# Design review: an antibody Fv against a DUF4351 protein

The surface covered by this antibody Fv was largely helical, with exposed leucines lying between acidic side chains and several arginines. It belonged to a DUF4351 domain-containing protein from Pseudomonadota, and the sequence used may represent a single domain. All structures and binding outcomes here were computer predictions, not measurements.

Target: MIGGSHGAGIDRLPTGRSKGELIVLTRLLTRRFGPLDAAVSERLQKATSAELEQWADNILDARRLEEVFGVG

Starting design: VH: QVQLQQSGSELVRPGASVKLSCKASGYTSTYARTHWVKQRPGQGLEWIGTIRTSNGKTYYDEKFKNKATLTVDTSSSTAFMQLSSLTSEDSAVYFCTRLEIDYETLVPLLYWGQGTLVTVSA VL: QAVVTQESALTTSPGETVTLTCRSSTGADISRYYINWVQEKPDHFFTGLIGDTSNRLPGVPARFSGSLIGHKAALTITGAQTEDESVYFCALSLGSQLVFGGGTKLTVL

In silico complex, binder last:
């Protein structure tokens, strides 16, 4: 099904979309803020599902990369 | 592509309340911002407030803090705005708009609903 | 709140290129915002044109383009058509707020 309930990646479970959200979030961050350095890439790879969900929500308000990882 | 369908027009009396709805469909994300906007005849656009889809957190323009209440039902992808203590100054077209990351372009895009006319008549 | 300023009216002719602008009334740099352009057609029908400064929304004709010129956002219509006669708003979003310009009425004669 290619439907509207599937936004930027997998949206079936809040904690269950970490693989899809990681891929999409990495692409969004790279497109928005340019190439990610190793520290940022490592942080993304180590992120919990809760962190990925928070960062996906934050990117809509962020002007700078660090704002994505800060409290919204 | 995100589509926003708003509830039908309302004719109400002064002092009443009304609850408007905005249903999102298409390729939508739970990580979005739904904004509500007021347009009176012959006037520009006024931002009323915003709700974060993911957690229901709300932000209001000071002018509307005691007028509007925003909620969201994530299971139905529907946002709501309740307007209370209606007066003739609340007669307007009300729009929902939705900011979310477009999967194809990977940038935030702002989508618009068709508007709901509210007429407050004595 | 006229934090954001647009031309109140512009006139062009079919086939001409016209540029509408959007700026902070204080001169502040608006590039930090997600800058959107939206068209109001008759009967309060709004349709999005441009998101994030320069990205056309799906279905928007290629004659519409968005850019930054100095401290201003610009909407350019290359080869204006009579159907482009509308009111155009810029909308700036950041921090869960949305700020509108006053709108530009474009006349195509």
């Amino acid at each position: 099904m290619i439907g509207g309930s599937h936004g930027a990646g997998i949206d079936r479970l809040p904690t269950g979309r970490s693989k899809g959200e990681l891929i999409v979030l990495t692409r969004l961050l790279t497109r928005r803020f340019g190439p990610l350095d190793a520290a940022v890439s490592e942080r993304l790879q180590k992120a919990t599902s809760a962190e990925l969900e928070q960062w996906a929500d934050n990117i809509l308000d962020a002007r700078r990369l660090e704002e994505v990882f800060g409290v919204g | 592509q995100v589509q926003l369908q708003q509830s039908g027009s309302e004719l109400v009396r002064p002092g009443a309340s009304v609850k408007l709805s905005c249903k999102a469909s298409g390729y939508t994300s739970t990580y979005a911002r739904t904004h509500w906007v007021k347009q009176r005849p012959g006037q520009g656009l006024e931002w009323i407030g915003t709700i974060r889809t993911s957690n229901g957190k709300t932000y209001y323009d000071e002018k509307f803090k005691n007028k509007a209440t925003l909620t969201v039902d994530t299971s139905s992808s529907t946002a709501f705005m309740q307007l209370s203590s209606l007066t003739s100054e609340d007669s307007a077209v009300y729009f929902c708009t939705r900011l979310e990351i477009d999967y194809e372009t990977l940038v935030p895009l702002l989508y618009w609903g068709q508007g709901t006319l509210v007429t407050v008549s004595a | 709140q006229a934090v954001v300023t647009q031309e109140s009216a512009l006139t062009t002719s079919p086939g001409e290129t016209v540029t509408l602008t959007c700026r902070s009334s204080t001169g502040a740099d608006i590039s930090r915002y997600y800058i959107n352009w939206v068209q109001e057609k008759p009967d309060h029908f709004f349709t999005g044109l441009i998101g994030d400064t320069s990205n056309r929304l799906p279905g928007v004709p290629a004659r519409f383009s968005g850019s930054l010129i100095g401290h201003k956002a610009a909407l350019t219509i290359t080869g204006a058509q009579t159907e482009d006669e509308s009111v155009y708003f810029c909308a700036l979003s950041l921090g869960s707020q949305l700020v509108f310009g006053g709108g530009t009425k474009l006349t195509v004669l």

Residues were numbered sequentially along each chain, not by an antibody convention.

## 1. Heavy R33K

The heavy R33K mutant showed diminished predicted binding. The arginine had formed salt bridges with target D57 and D61, hydrogen-bonded to the D57 backbone and rested against L60. The variant could not be placed reliably, suggesting that lysine's charge did not replace arginine's reach and branched hydrogen-bonding group.

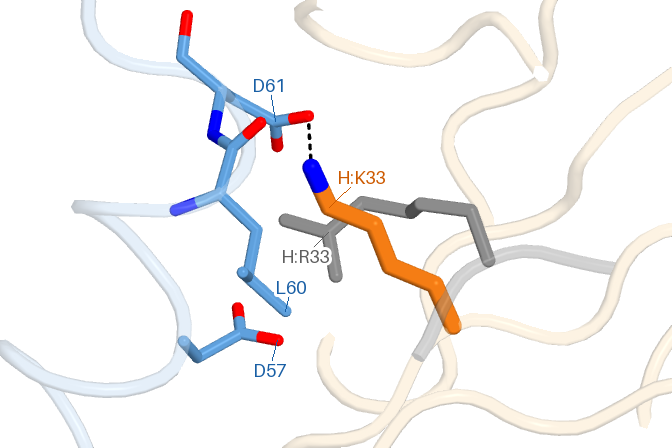
Heavy R33K, with the old side chain gray, the new one orange, and target D57, L60 and D61 blue. These views use one predicted model apiece and draw its polar contacts as dashes; a bond that most other predictions lack is treated as absent in the text.

## 2. Light I30H

Predicted binding by the light I30H variant resembled that of the starting design. Neither side chain held a steady target contact. The binder shifted and heavy V107 met target R31, but the substitution was not kept.

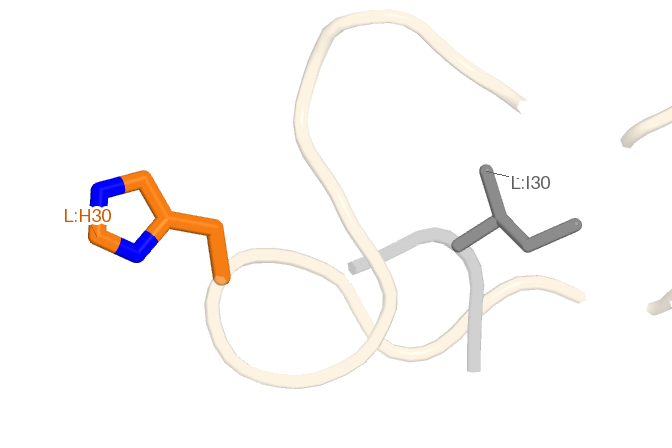
Light I30H, with no target residue near enough to draw.

## 3. Heavy G26D

Heavy G26D roughly matched the starting design in the predictions and was left behind. Although the pose moved, neither residue engaged the target, so the added charge apparently found no partner there.

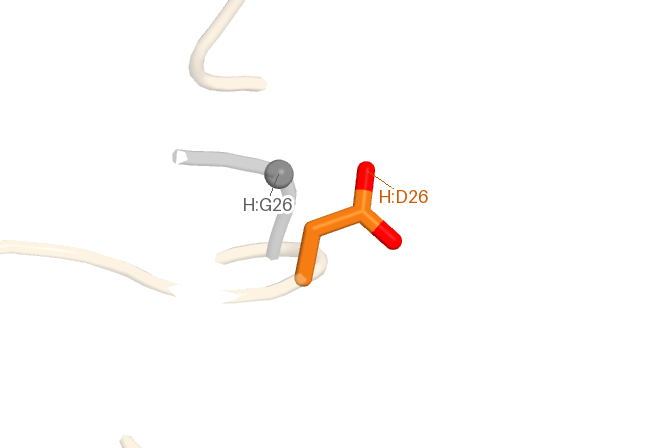
Heavy G26D, with no target residue in drawing range.

## 4. Heavy R52E

With heavy R52E introduced, predicted affinity fell. The arginine had made a salt bridge with target D57, and the variant had no dependable pose. A carboxylate facing target D57 and D61 probably turned attraction into repulsion.

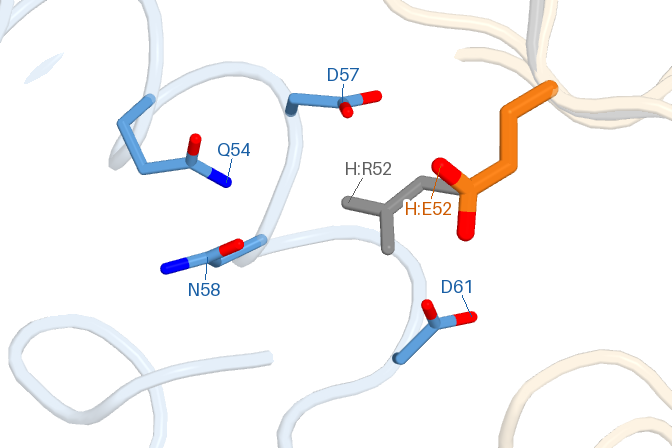
Heavy R52E laid onto the earlier pose, beside target Q54, D57, N58 and D61.

## 5. Light G95S

Following light G95S, modelled binding was essentially unaltered. Glycine had only grazed target D61, whereas serine hydrogen-bonded to it through the binder's backbone. Heavy P108 also met target L28 in the shifted pose. These contacts brought no clear benefit, and glycine stayed.

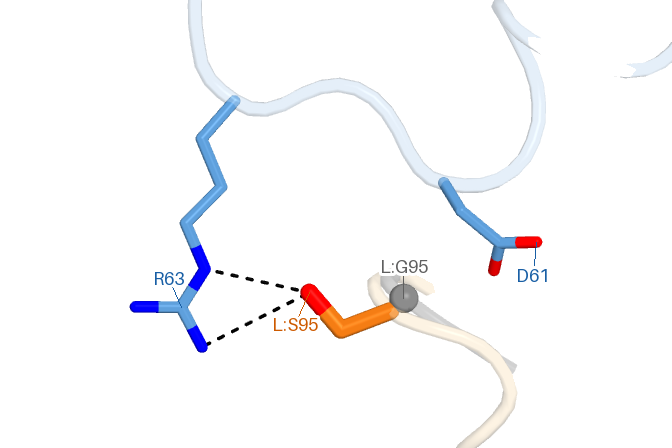
Light G95S beside target D61 and R63.

## 6. Heavy R33K with light Y34F

The heavy R33K/light Y34F mutant had diminished predicted binding and no reliable pose. Besides giving up the arginine that bridged target D57 and D61, it removed the hydroxyl from a tyrosine that had hydrogen-bonded to target R32 and the I59 backbone. Heavy R33K had already hurt alone, so the effect of light Y34F remained unknown.

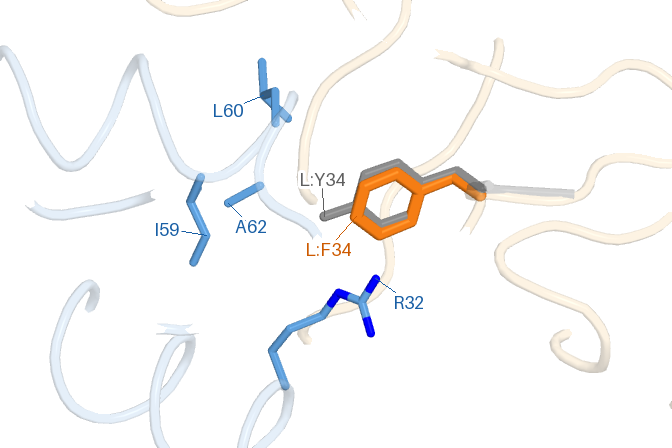
Light Y34F laid onto the earlier pose, among target R32, I59, L60 and A62.

## 7. Heavy E104Y

Predicted binding by the heavy E104Y variant surpassed that of the starting design, making it the best design so far. Neither residue at this CDR-H3 position contacted the target steadily. The pose shifted and heavy P108 settled against target L28, but that contact had appeared without benefit in step 5. The contacts thus left the gain unexplained; an effect on loop shape or charge was possible.

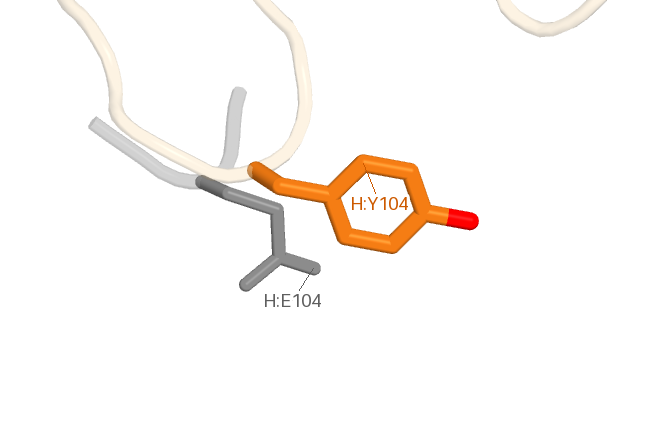
Heavy E104Y, with no target residue close enough to show.

## 8. Heavy Y59F

Heavy Y59F was predicted to underperform the best design so far and was dropped. Both rings only brushed target D61. Removing the hydroxyl shifted the pose, but no lost contact accounted for the decline.

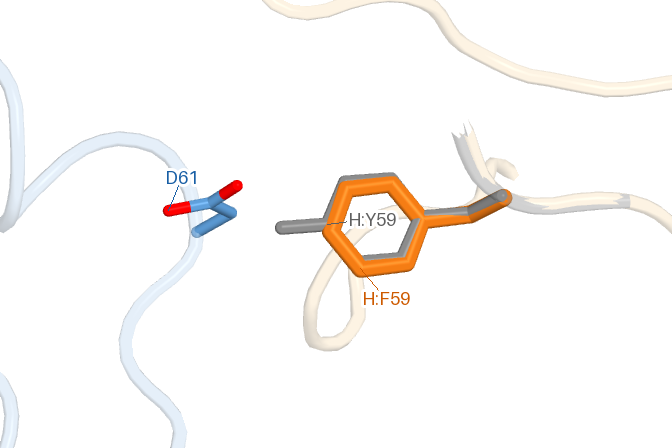
Heavy Y59F near target D61.

## 9. Light L94K/G95K

With light L94K/G95K introduced, computed affinity fell. The leucine's packing against target R63 disappeared, and both lysines merely skimmed target D61 without forming salt bridges. The heavy chain gained packing on target A56, L60 and L28, although its P108 left L28. Extra positive charge near target R63 may have been unfavorable, but neither substitution was tested alone.

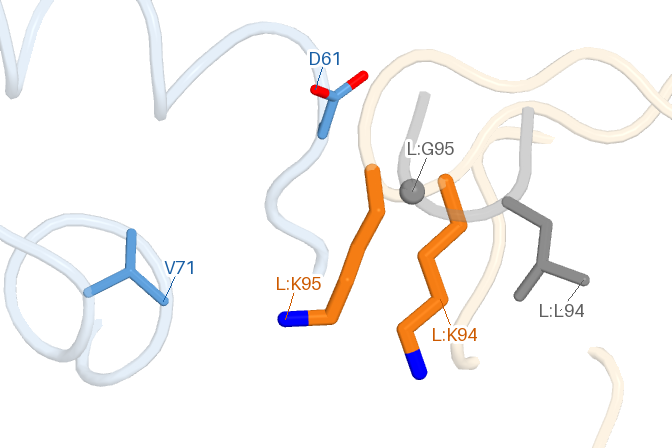
Light L94K/G95K with target D61 and V71.

## 10. Heavy A32R with light L94S

Following heavy A32R/light L94S, predicted binding was sharply reduced. Where alanine had scarcely reached the target, arginine pressed against A56 and L60, while the serine lost leucine's contact with target R63. Heavy Y31 no longer lay against target E53 and D57, nor light Y34 against target R32. The bulky arginine may have displaced the binder, though the serine's share could not be separated.

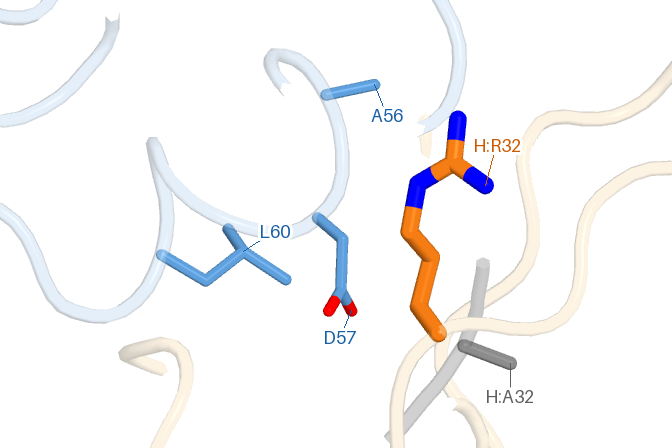
Heavy A32R beside target A56, D57 and L60.

## 11. Heavy R33Q with light S96Y

The heavy R33Q/light S96Y mutant showed greatly diminished predicted binding. Glutamine stayed against target L60 and hydrogen-bonded to its backbone, but the salt bridges to D57 and D61 were gone. The new tyrosine, like the serine, made only glancing contact, and light Y34 lost its bond to the target I59 backbone. Losing arginine was the likelier cause, given step 1.

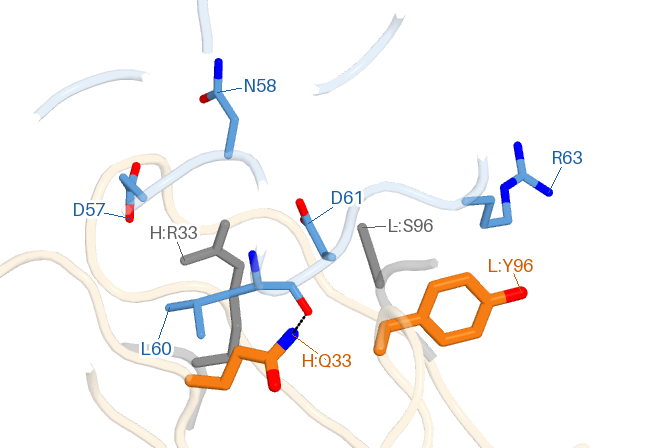
Heavy R33Q/light S96Y with target D57, N58, L60, D61 and R63.

## 12. Heavy Y31R/A32R

Modelled binding by the heavy Y31R/A32R variant trailed that of the best design so far. Heavy R31 retained tyrosine's packing on target E53 and D57 and added a salt bridge to E53. Heavy R32 hardly reached target D57, and light Y34 again lost its bond to target I59. Heavy A32R had now appeared in two losing pairs, which made it suspect without isolating it.

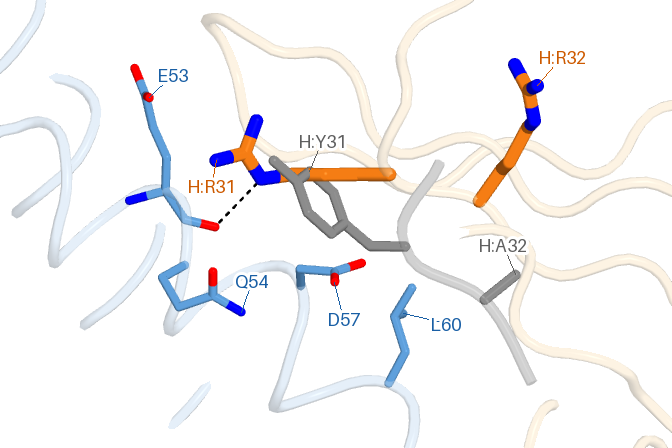
Heavy Y31R/A32R with target E53, Q54, D57 and L60.

## 13. Heavy L99F with light L94G

The set heavy L99F/light L94G outperformed the best design so far in predicted binding, and both substitutions were carried forward. Phenylalanine lay against target L60 as leucine had, perhaps covering it more fully. Glycine gave up the packing on target R63, so that contact appeared dispensable here. Heavy Y27 and T28 also gained backbone hydrogen bonds to target R12. Neither substitution could be credited alone.

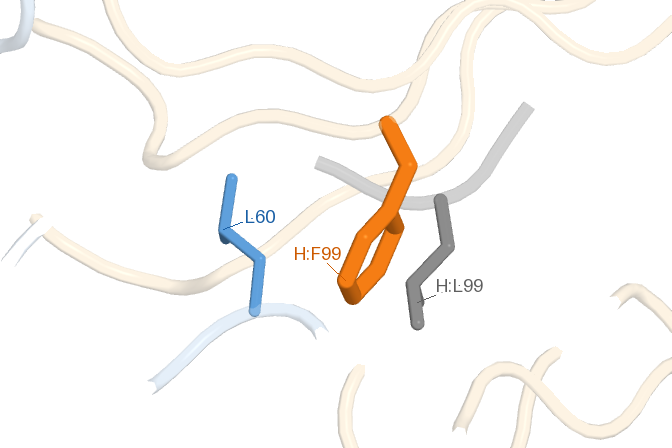
Heavy L99F beside target L60.

## 14. Heavy T30H/E100V

With heavy T30H/E100V introduced, predicted affinity held about steady, and the pair was not kept. Histidine traded threonine's faint contacts with target G7 and A8 for one with D57, while valine lost glutamate's slight touch on target L60. The target R12 contacts vanished, possibly offset by hydrogen bonds from heavy R52 to target N58 and from light Y34 to target R32.

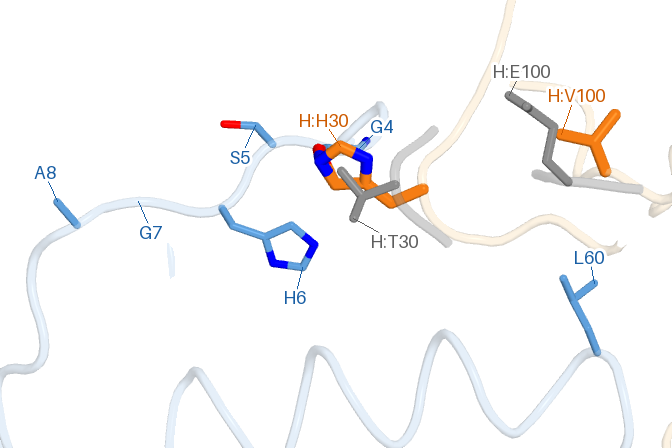
Heavy T30H/E100V with target G4 through A8 and L60.

## 15. Heavy P108A

Following heavy P108A, predicted binding was enhanced, and the substitution was kept. Proline had rested on target L28; alanine made no steady contact, and heavy L106 took over that packing. The target R12 contacts gave way to the same hydrogen bonds as in step 14, so that exchange alone seemed insufficient to explain the gain. Removing proline may have let CDR-H3 settle more favorably.

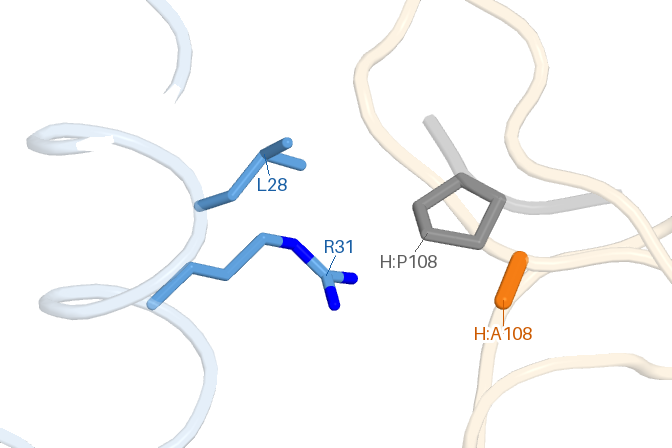
Heavy P108A with target L28 and R31.

## The final design

The best design overall combined heavy L99F/E104Y/P108A with light L94G. It was predicted to bind far better than the start, with a confidently modelled interface.

Final design: VH: QVQLQQSGSELVRPGASVKLSCKASGYTSTYARTHWVKQRPGQGLEWIGTIRTSNGKTYYDEKFKNKATLTVDTSSSTAFMQLSSLTSEDSAVYFCTRFEIDYYTLVALLYWGQGTLVTVSA VL: QAVVTQESALTTSPGETVTLTCRSSTGADISRYYINWVQEKPDHFFTGLIGDTSNRLPGVPARFSGSLIGHKAALTITGAQTEDESVYFCALSGGSQLVFGGGTKLTVL

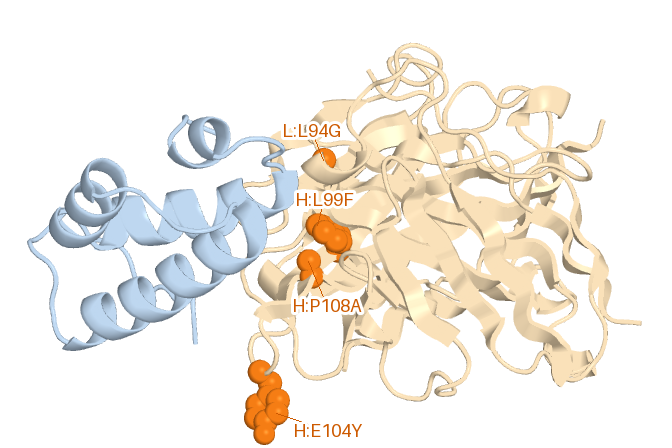
The final complex, with the target pale blue, the binder pale orange and the substituted side chains as orange spheres.

## What the predictions favored

At target D57 and D61, the predictions favored arginines at heavy 33 and 52, supported by hydrogen bonds from heavy S54 and light G95 and S96. Next to them, heavy Y31 lay along target E53, A56 and D57. Target L28 and L60 suited hydrophobic cover from heavy F99, I101 and L106. Light Y34 combined ring packing with hydrogen bonds to target R32 and the I59 backbone, while light D52 paired with target R31.

The changes to avoid were replacing either heavy-chain arginine at the acidic patch and removing the heavy Y59 hydroxyl. Less certainly, the predictions also disfavored arginine at heavy 32 and paired lysines at light 94 and 95. They favored leaving the charged anchors intact and adjusting the third loops, with tyrosine at heavy 104, alanine at heavy 108, and phenylalanine at heavy 99 together with glycine at light 94.